Scientist: The target is a helix-turn-helix domain protein from Eubacteriales, possibly just one domain of it. The site spans two helical stretches and their neighboring loops, and the binder is a nanobody.

Target sequence: MQEHNIFRAYRMKSGFTQCQLADLLDVDQTTISKWENGVAYPHVAVLLQFSRLVRADPRQLFDGIVKMERQKSRRSAM

Starting nanobody: EVQLQASGGGLVQAGGSLRLSCAASGSTVRIYVVAWYRQSPGKERELVAKSIAGFPTYADSVKGRFTISNDAAKNTVDLQMNSLKPEDTAVYYCNAKYLGTPGDPDRVIKVWGQGTQVTVSS

Modelled complex:
């Protein structure tokens, strides 16, 4: 079960490279990489554009983001 | 190869409305992004509205006045321009992005339509 990064999972399922997705969203490829490493998150408008490109339910994306934040909190609380 | 045709420009009085259309032809590939830009003489081209997979965003200067929408019957992306101001006078261009061939999976192909003149008189 691979749910630790929802952005990577949906991008790969949809068949986009990071470069293609970045170009379609008009962001740098490093921005996509930061999302996929949990370093940064898209603004709501960009998140909705992403969800439409990858044909994802925005609710599932929000749930995935919450799971990623919970993972980070557990590591910090050690 | 995809070709874009922008249409709908013209002369209108301030406060009036115009509807621009951007039609794609020459291929049946999925268009992922359509954007409208405008350029006034002596100024740089500026983004007016963008639709990424049908989700619109707008420049601050046109929010609440312009609406980008799809016309599925004609396979066009339209820009409805209401409450027009003299400052909206410009050549309007549409731009589209789609994916290249399987042999170049990193490639996003960008295509521009010819401009359509919008003139808003006082």
């Amino acid at each position: 079960m691979q749910e630790h990064n929802i952005f990577r999972a949906y991008r790969m399922k949809s068949g986009f490279t990071q470069c293609q997705l970045a170009d379609l969203l008009d962001v740098d490829q490093t921005t996509i990489s930061k999302w996929e490493n949990g370093v940064a998150y898209p603004h709501v408008a960009v998140l909705l554009q992403f969800s439409r490109l990858v044909r994802a339910d925005p609710r599932q994306l929000f749930d995935g983001i919450v799971k990623m934040e919970r993972q980070k909190s557990r590591r910090s609380a050690m | 190869e995809v070709q874009l045709q922008a249409s709908g420009g013209g002369l209108v009085q301030a406060g009036g409305s115009l509807r621009l259309s951007c039609a794609a032809s020459g291929s049946t590939v999925r268009i992922y992004v359509v954007a409208w830009y405008r350029q006034s003489p002596g100024k740089e081209r500026e983004l007016v509205a963008k639709s990424i997979a049908g989700f619109p965003t707008y420049a601050d200067s046109v929010k609440g006045r312009f609406t980008i929408s799809n016309d599925a019957a004609k396979n066009t992306v339209d820009l409805q321009m209401n409450s027009l101001k003299p400052e909206d006078t410009a050549v309007y261009y549409c731009n589209a992005k789609y994916l290249g061939t399987p042999g170049d999976p990193d490639r996003v192909i960008k295509v521009w339509g010819q401009g359509t003149q919008v003139t808003v008189s006082s």

Colleague: The site offers hydrophobic side chains such as Phe16, Leu24 and Leu53, alongside acidic Asp23 and Asp26 and basic Arg52 and Arg55. Numbering runs sequentially along each chain, without an antibody scheme. Every complex here is a computed model, so each binding outcome is a prediction rather than a measurement.

Scientist: Call the best design so far the template, with each mutant built on it. How does Gly54Ile, in the binder's CDR2 loop, fare?

Colleague: Predicted binding is reduced. Gly54 only grazes target Arg52, and with isoleucine the nanobody cannot be placed reliably. The loop may need glycine's small size or backbone freedom.

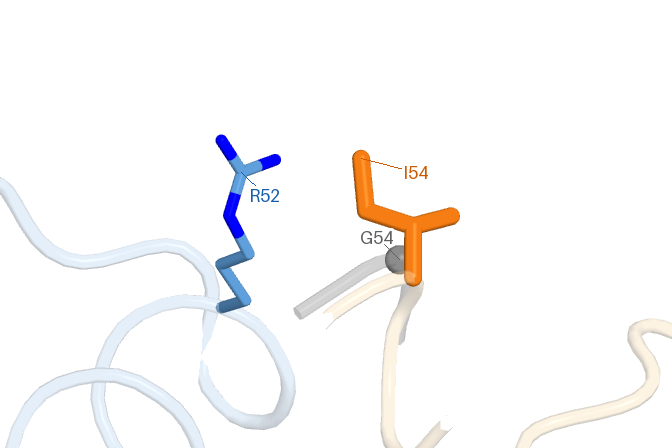
Gly54Ile is shown by target Arg52, with the old side chain gray, the new one orange and target residues blue. These views use one predicted model apiece and draw its polar contacts as dashes; only those that persist from model to model count as bonds in the text.

Scientist: What about Ile52Met in the same loop?

Colleague: It is inferior by the score. Methionine still meets target Leu25, Gln49 and Leu53, but binder Val33, Ala53 and Phe55 lose contact with target Leu24, Leu53 and Ala45, respectively. The longer chain may unsettle the surrounding packing.

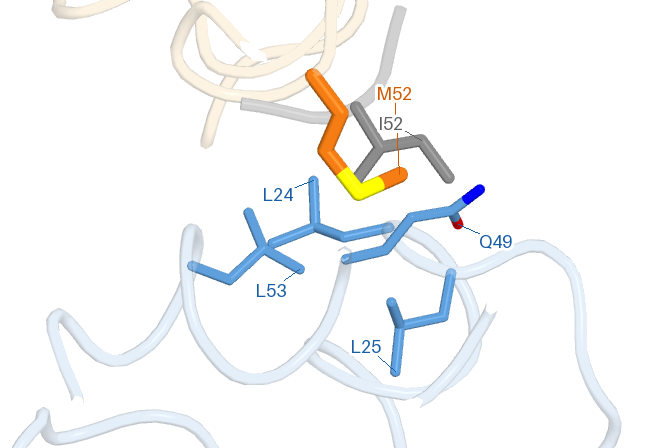
Ile52Met is shown with target Leu24, Leu25, Gln49 and Leu53.

Scientist: And Phe55Met, also in CDR2?

Colleague: Predicted binding is essentially unchanged, so the template stays. Methionine gives up target Ala45 but keeps Leu48, Gln49 and Arg52, suggesting that this patch does not require an aromatic ring.

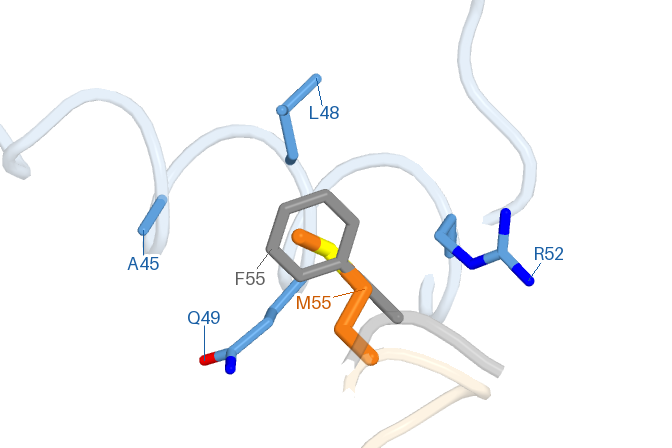
Phe55Met is shown with target Ala45, Leu48, Gln49 and Arg52.

Scientist: What does Gly54Tyr/Phe55Trp do?

Colleague: It is predicted to diminish binding, and no dependable bound arrangement emerges. Two bulky rings could crowd the target helix around Arg52, though their effects cannot be separated.

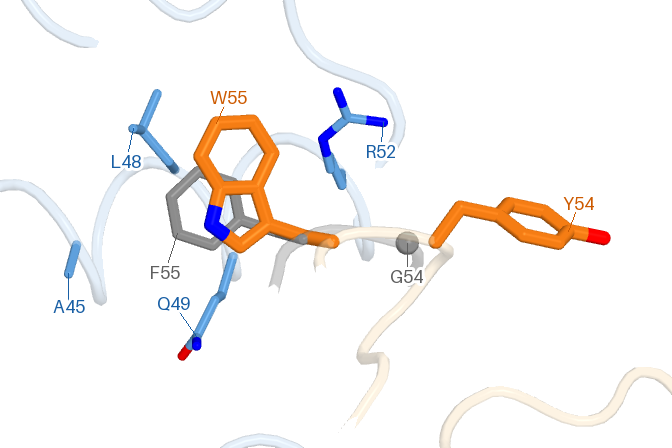
Gly54Tyr/Phe55Trp is shown with target Ala45, Leu48, Gln49 and Arg52.

Scientist: How about Val108Ala, in CDR3?

Colleague: Predicted binding is improved, and this becomes the template. Valine rests against target Gln20, Asp23 and Leu24; alanine keeps the latter two and hydrogen-bonds to Asp23 through its backbone. The backbone of binder Asp106 gains hydrogen bonds to target Thr17 and Gln20, while binder Arg107 replaces Lys97 and Lys110 as the salt-bridge partner of Asp23. The smaller side chain plausibly lets the loop settle closer.

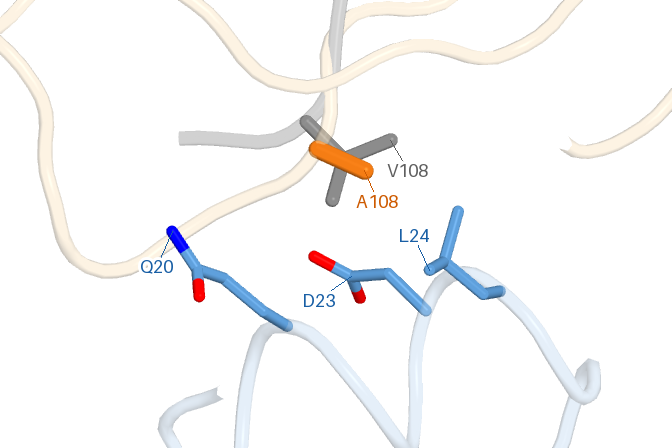
Val108Ala is shown with target Gln20, Asp23 and Leu24.

Scientist: And Lys97His, near the start of CDR3?

Colleague: It is far inferior by the score. In the template, lysine hydrogen-bonds to the backbone of target Asp23, lies against Leu24 and forms a salt bridge with Asp26. The mutant has no trustworthy placement. Histidine, shorter and mostly uncharged, probably cannot serve this acidic patch.

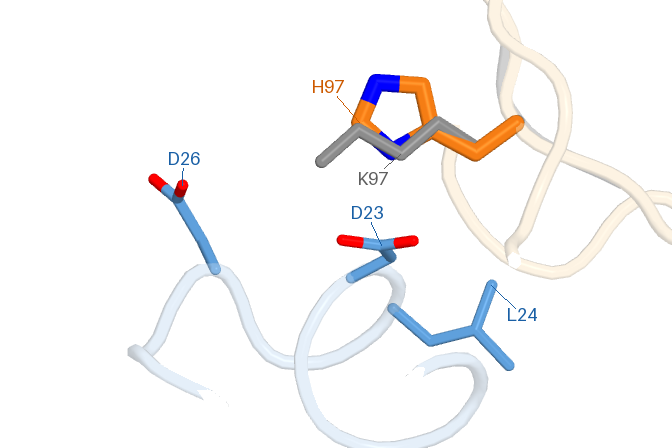
Lys97His is shown with target Asp23, Leu24 and Asp26.

Scientist: What happens with Gly54Lys/Ala108Leu, which alters both loops?

Colleague: Predicted binding is greatly reduced. Lysine, like glycine, hardly reaches target Arg52. Leucine packs much as valine does and lacks alanine's backbone bond to target Asp23. Binder Lys97 and Lys110 return to Asp23, Lys97 leaves target Asp26, and binder Pro105 and Asp106 lose hydrogen bonds to target Gln20 and Thr17. Bulk at 108 may displace CDR3, but either mutation could contribute.

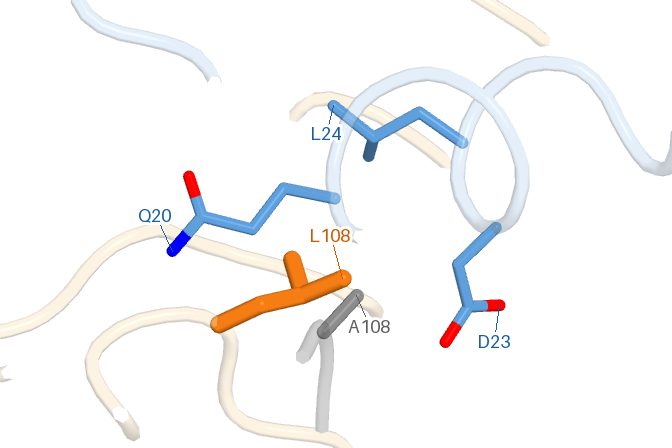
Ala108Leu is shown with target Gln20, Asp23 and Leu24.

Scientist: What about Arg30Leu, in CDR1?

Colleague: It is about level by the score and is not kept. Arginine sits near the like-charged target Arg55, whereas leucine makes no lasting contact, and binder Arg107 adds packing against target Asp23. The apparent repulsion seems to cost little.

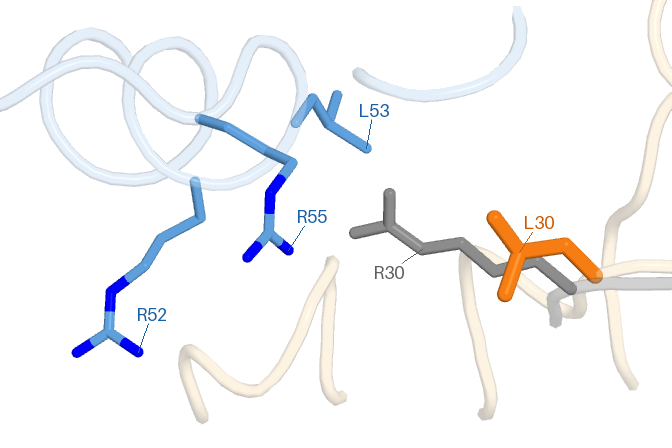
Arg30Leu is shown with target Arg52, Leu53 and Arg55.

Scientist: Back in CDR2, how does Ile52Tyr do?

Colleague: This mutation is predicted to diminish binding. Tyrosine retains target Gln49 and Leu53 but loses Leu25, and binder Phe55 comes away from Gln49. As with methionine, the side chain may be too long for the space.

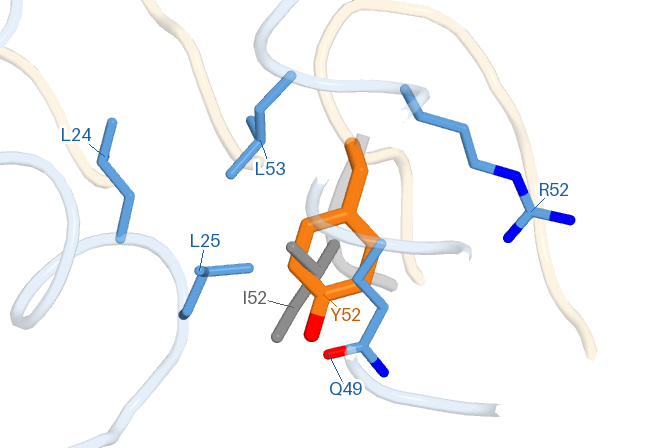
Ile52Tyr is shown with target Leu24, Leu25, Gln49, Arg52 and Leu53.

Scientist: And its neighbor, Ala53Ile?

Colleague: Predicted binding is about the same, so alanine stays. Both residues touch target Leu53, while isoleucine trades packing against Arg52 for a backbone hydrogen bond to it, apparently an even exchange.

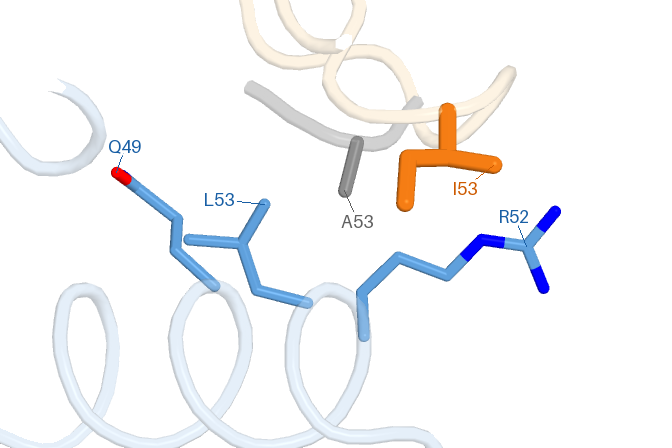
Ala53Ile is shown with target Gln49, Arg52 and Leu53.

Scientist: What does Phe55Leu give?

Colleague: It is superior by the score and joins Val108Ala in the template. Leucine contacts target Leu48, Gln49 and Arg52, just as phenylalanine does in the preceding template, so the contacts do not explain the gain. A compact, branched hydrophobe may simply fit the helix surface better.

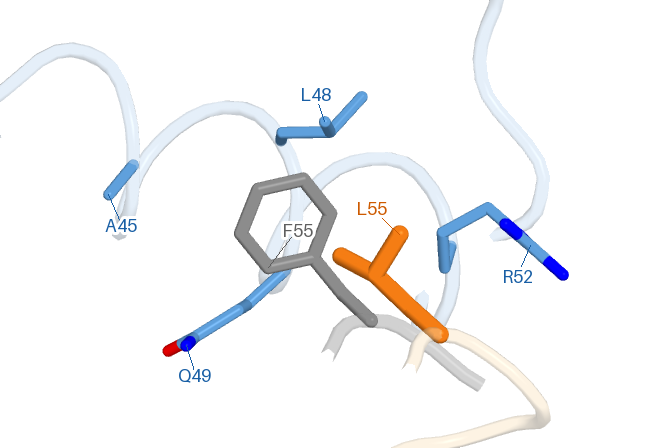
Phe55Leu is shown with target Ala45, Leu48, Gln49 and Arg52.

Scientist: How does Ala108Asn compare?

Colleague: Predicted binding is reduced. Asparagine hydrogen-bonds to target Asp23 and the Gln20 backbone, and binder Arg30 gains contacts with target Arg52, Leu53 and Arg55. However, CDR3 loses the Lys97 salt bridge to target Asp26, the Asp106 bond to target Thr17 and the Arg107 packing against target Cys19. Again, a residue larger than alanine seems to disturb the loop.

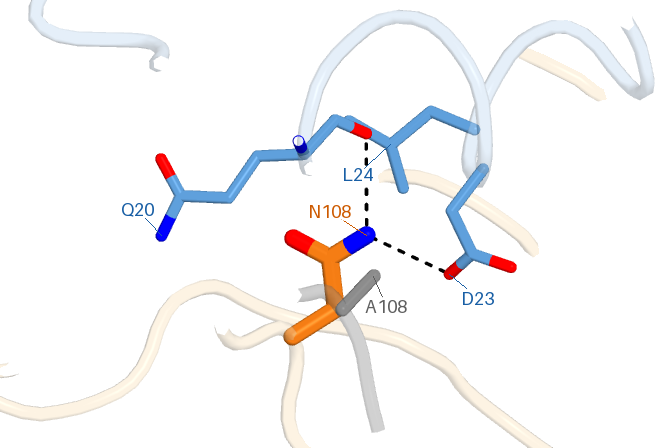
Ala108Asn is shown with target Gln20, Asp23 and Leu24.

Scientist: And Asp106Ser, nearby in CDR3?

Colleague: It leaves predicted binding effectively unchanged, and the template stands. Serine makes the same hydrogen bonds to target Thr17 and Gln20. These come from the binder's backbone, which probably explains why the side chain matters little.

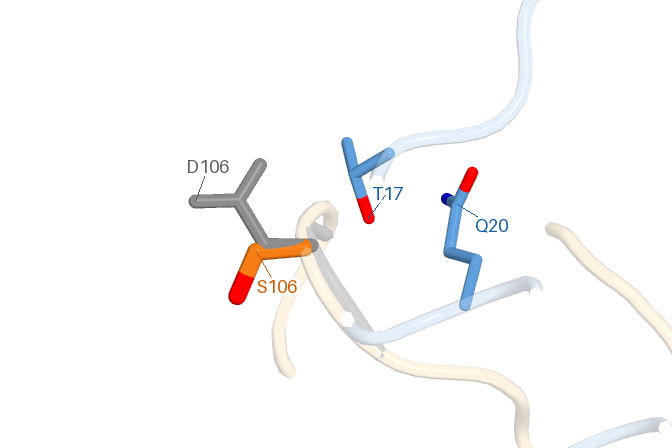
Asp106Ser is shown with target Thr17 and Gln20.

Scientist: What about the CDR3 pair Leu99Val/Asp106Glu?

Colleague: The mutant is comparable by the score, and neither mutation is adopted. Valine preserves leucine's packing against target Phe16 and Gln20. Glutamate keeps the backbone bond to Thr17 but not the one to Gln20, while binder Ile52 picks up contact with target Leu25.

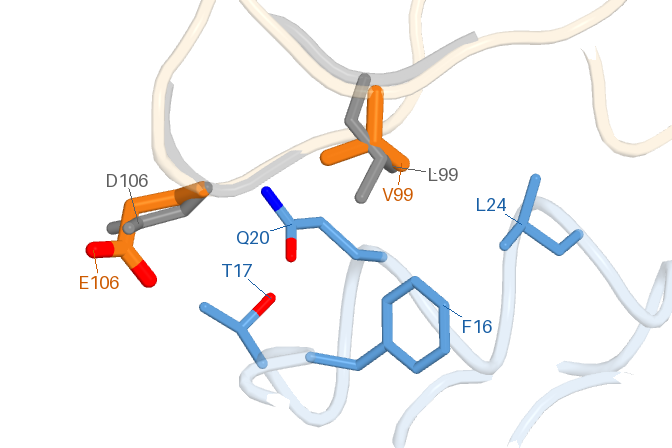
Leu99Val/Asp106Glu is shown with target Phe16, Thr17, Gln20 and Leu24.

Scientist: And the CDR2 pair Ile52Val/Thr57Ile?

Colleague: Together they are predicted to boost binding, and both enter the template. Valine maintains the contacts with target Gln49 and Leu53, and Ile57 leans on Gln49, which threonine only brushes. That added packing may help, as may the smaller residue at 52, but neither mutation appears alone.

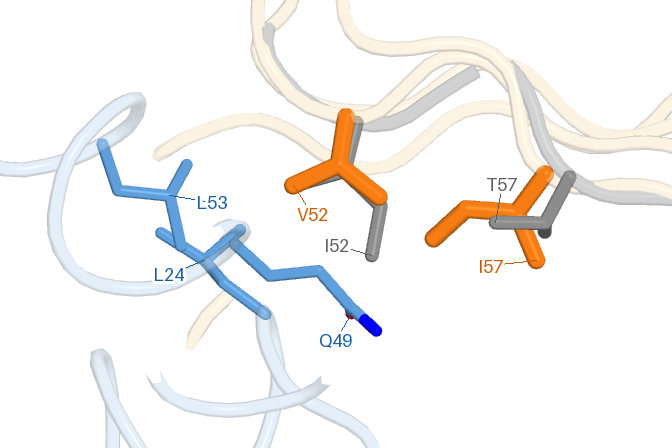
Ile52Val/Thr57Ile is shown with target Leu24, Gln49 and Leu53.

Scientist: How does Asp106His fare?

Colleague: Predicted binding is virtually unchanged, so aspartate remains. Both backbone hydrogen bonds, to target Thr17 and Gln20, survive the swap from an acid to a ring.

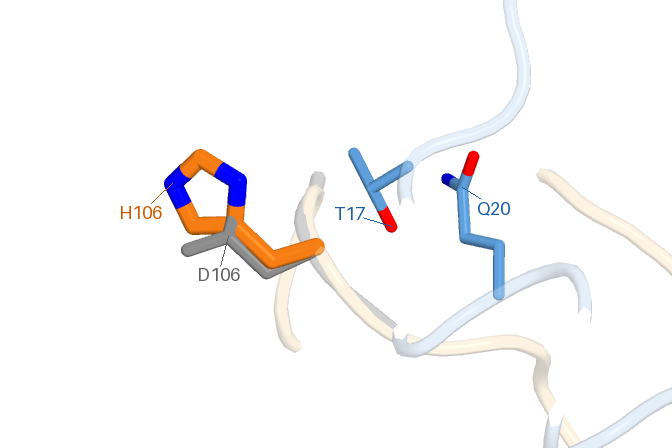
Asp106His is shown with target Thr17 and Gln20.

Scientist: What about Gly54Met?

Colleague: It is inferior by the score. Methionine gets no more contact with target Arg52 than glycine does, and binder Arg107, in another loop, loses target Cys19. The local contacts offer no explanation, though the result fits a preference for glycine's flexibility.

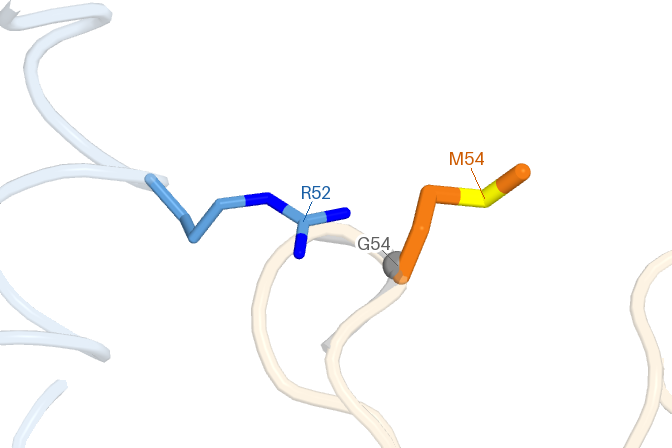
Gly54Met is shown with target Arg52.

Scientist: And Leu99Gln?

Colleague: It is predicted to diminish binding sharply. Leucine lies against target Phe16 and Gln20, whereas the mutant cannot be positioned with confidence. Since valine is tolerated in the earlier pair, the likely problem is a polar amide facing the nonpolar ring of Phe16.

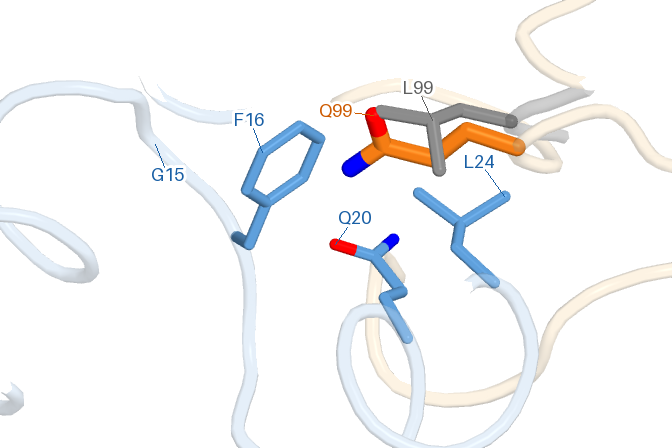
Leu99Gln, laid onto the earlier design's pose, is shown with target Gly15, Phe16, Gln20 and Leu24.

Scientist: Which design is best overall?

Colleague: The one carrying Ile52Val/Phe55Leu/Thr57Ile/Val108Ala. It is far superior to the starting nanobody by the score, and its interface is modeled with confidence.

Final nanobody: EVQLQASGGGLVQAGGSLRLSCAASGSTVRIYVVAWYRQSPGKERELVAKSVAGLPIYADSVKGRFTISNDAAKNTVDLQMNSLKPEDTAVYYCNAKYLGTPGDPDRAIKVWGQGTQVTVSS

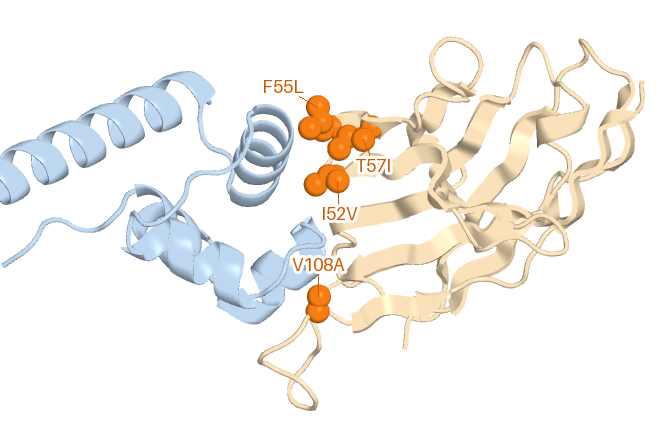
The whole final complex shows the target in pale blue and the binder in pale orange, with side chains that differ from the start as orange spheres.

Scientist: So what does this target want from a binder?

Colleague: In CDR3, the predictions favor a small alanine at 108, a long, positive lysine at 97 reaching target Asp26, and an aliphatic residue at 99 against target Phe16. Binder Arg107 pairs with target Asp23, while position 106 binds through its backbone and accepts varied side chains. In CDR2, they favor compact, branched hydrophobes at 52, 55 and 57 around target Gln49, with glycine at 54. Binder Tyr32 and Val33 cover target Leu24, and binder Lys50 pairs with Asp26, though no mutant tests those three.

The predictions argue against long or aromatic residues at 52, replacing Gly54, enlarging 108, histidine at 97 and a polar residue at 99.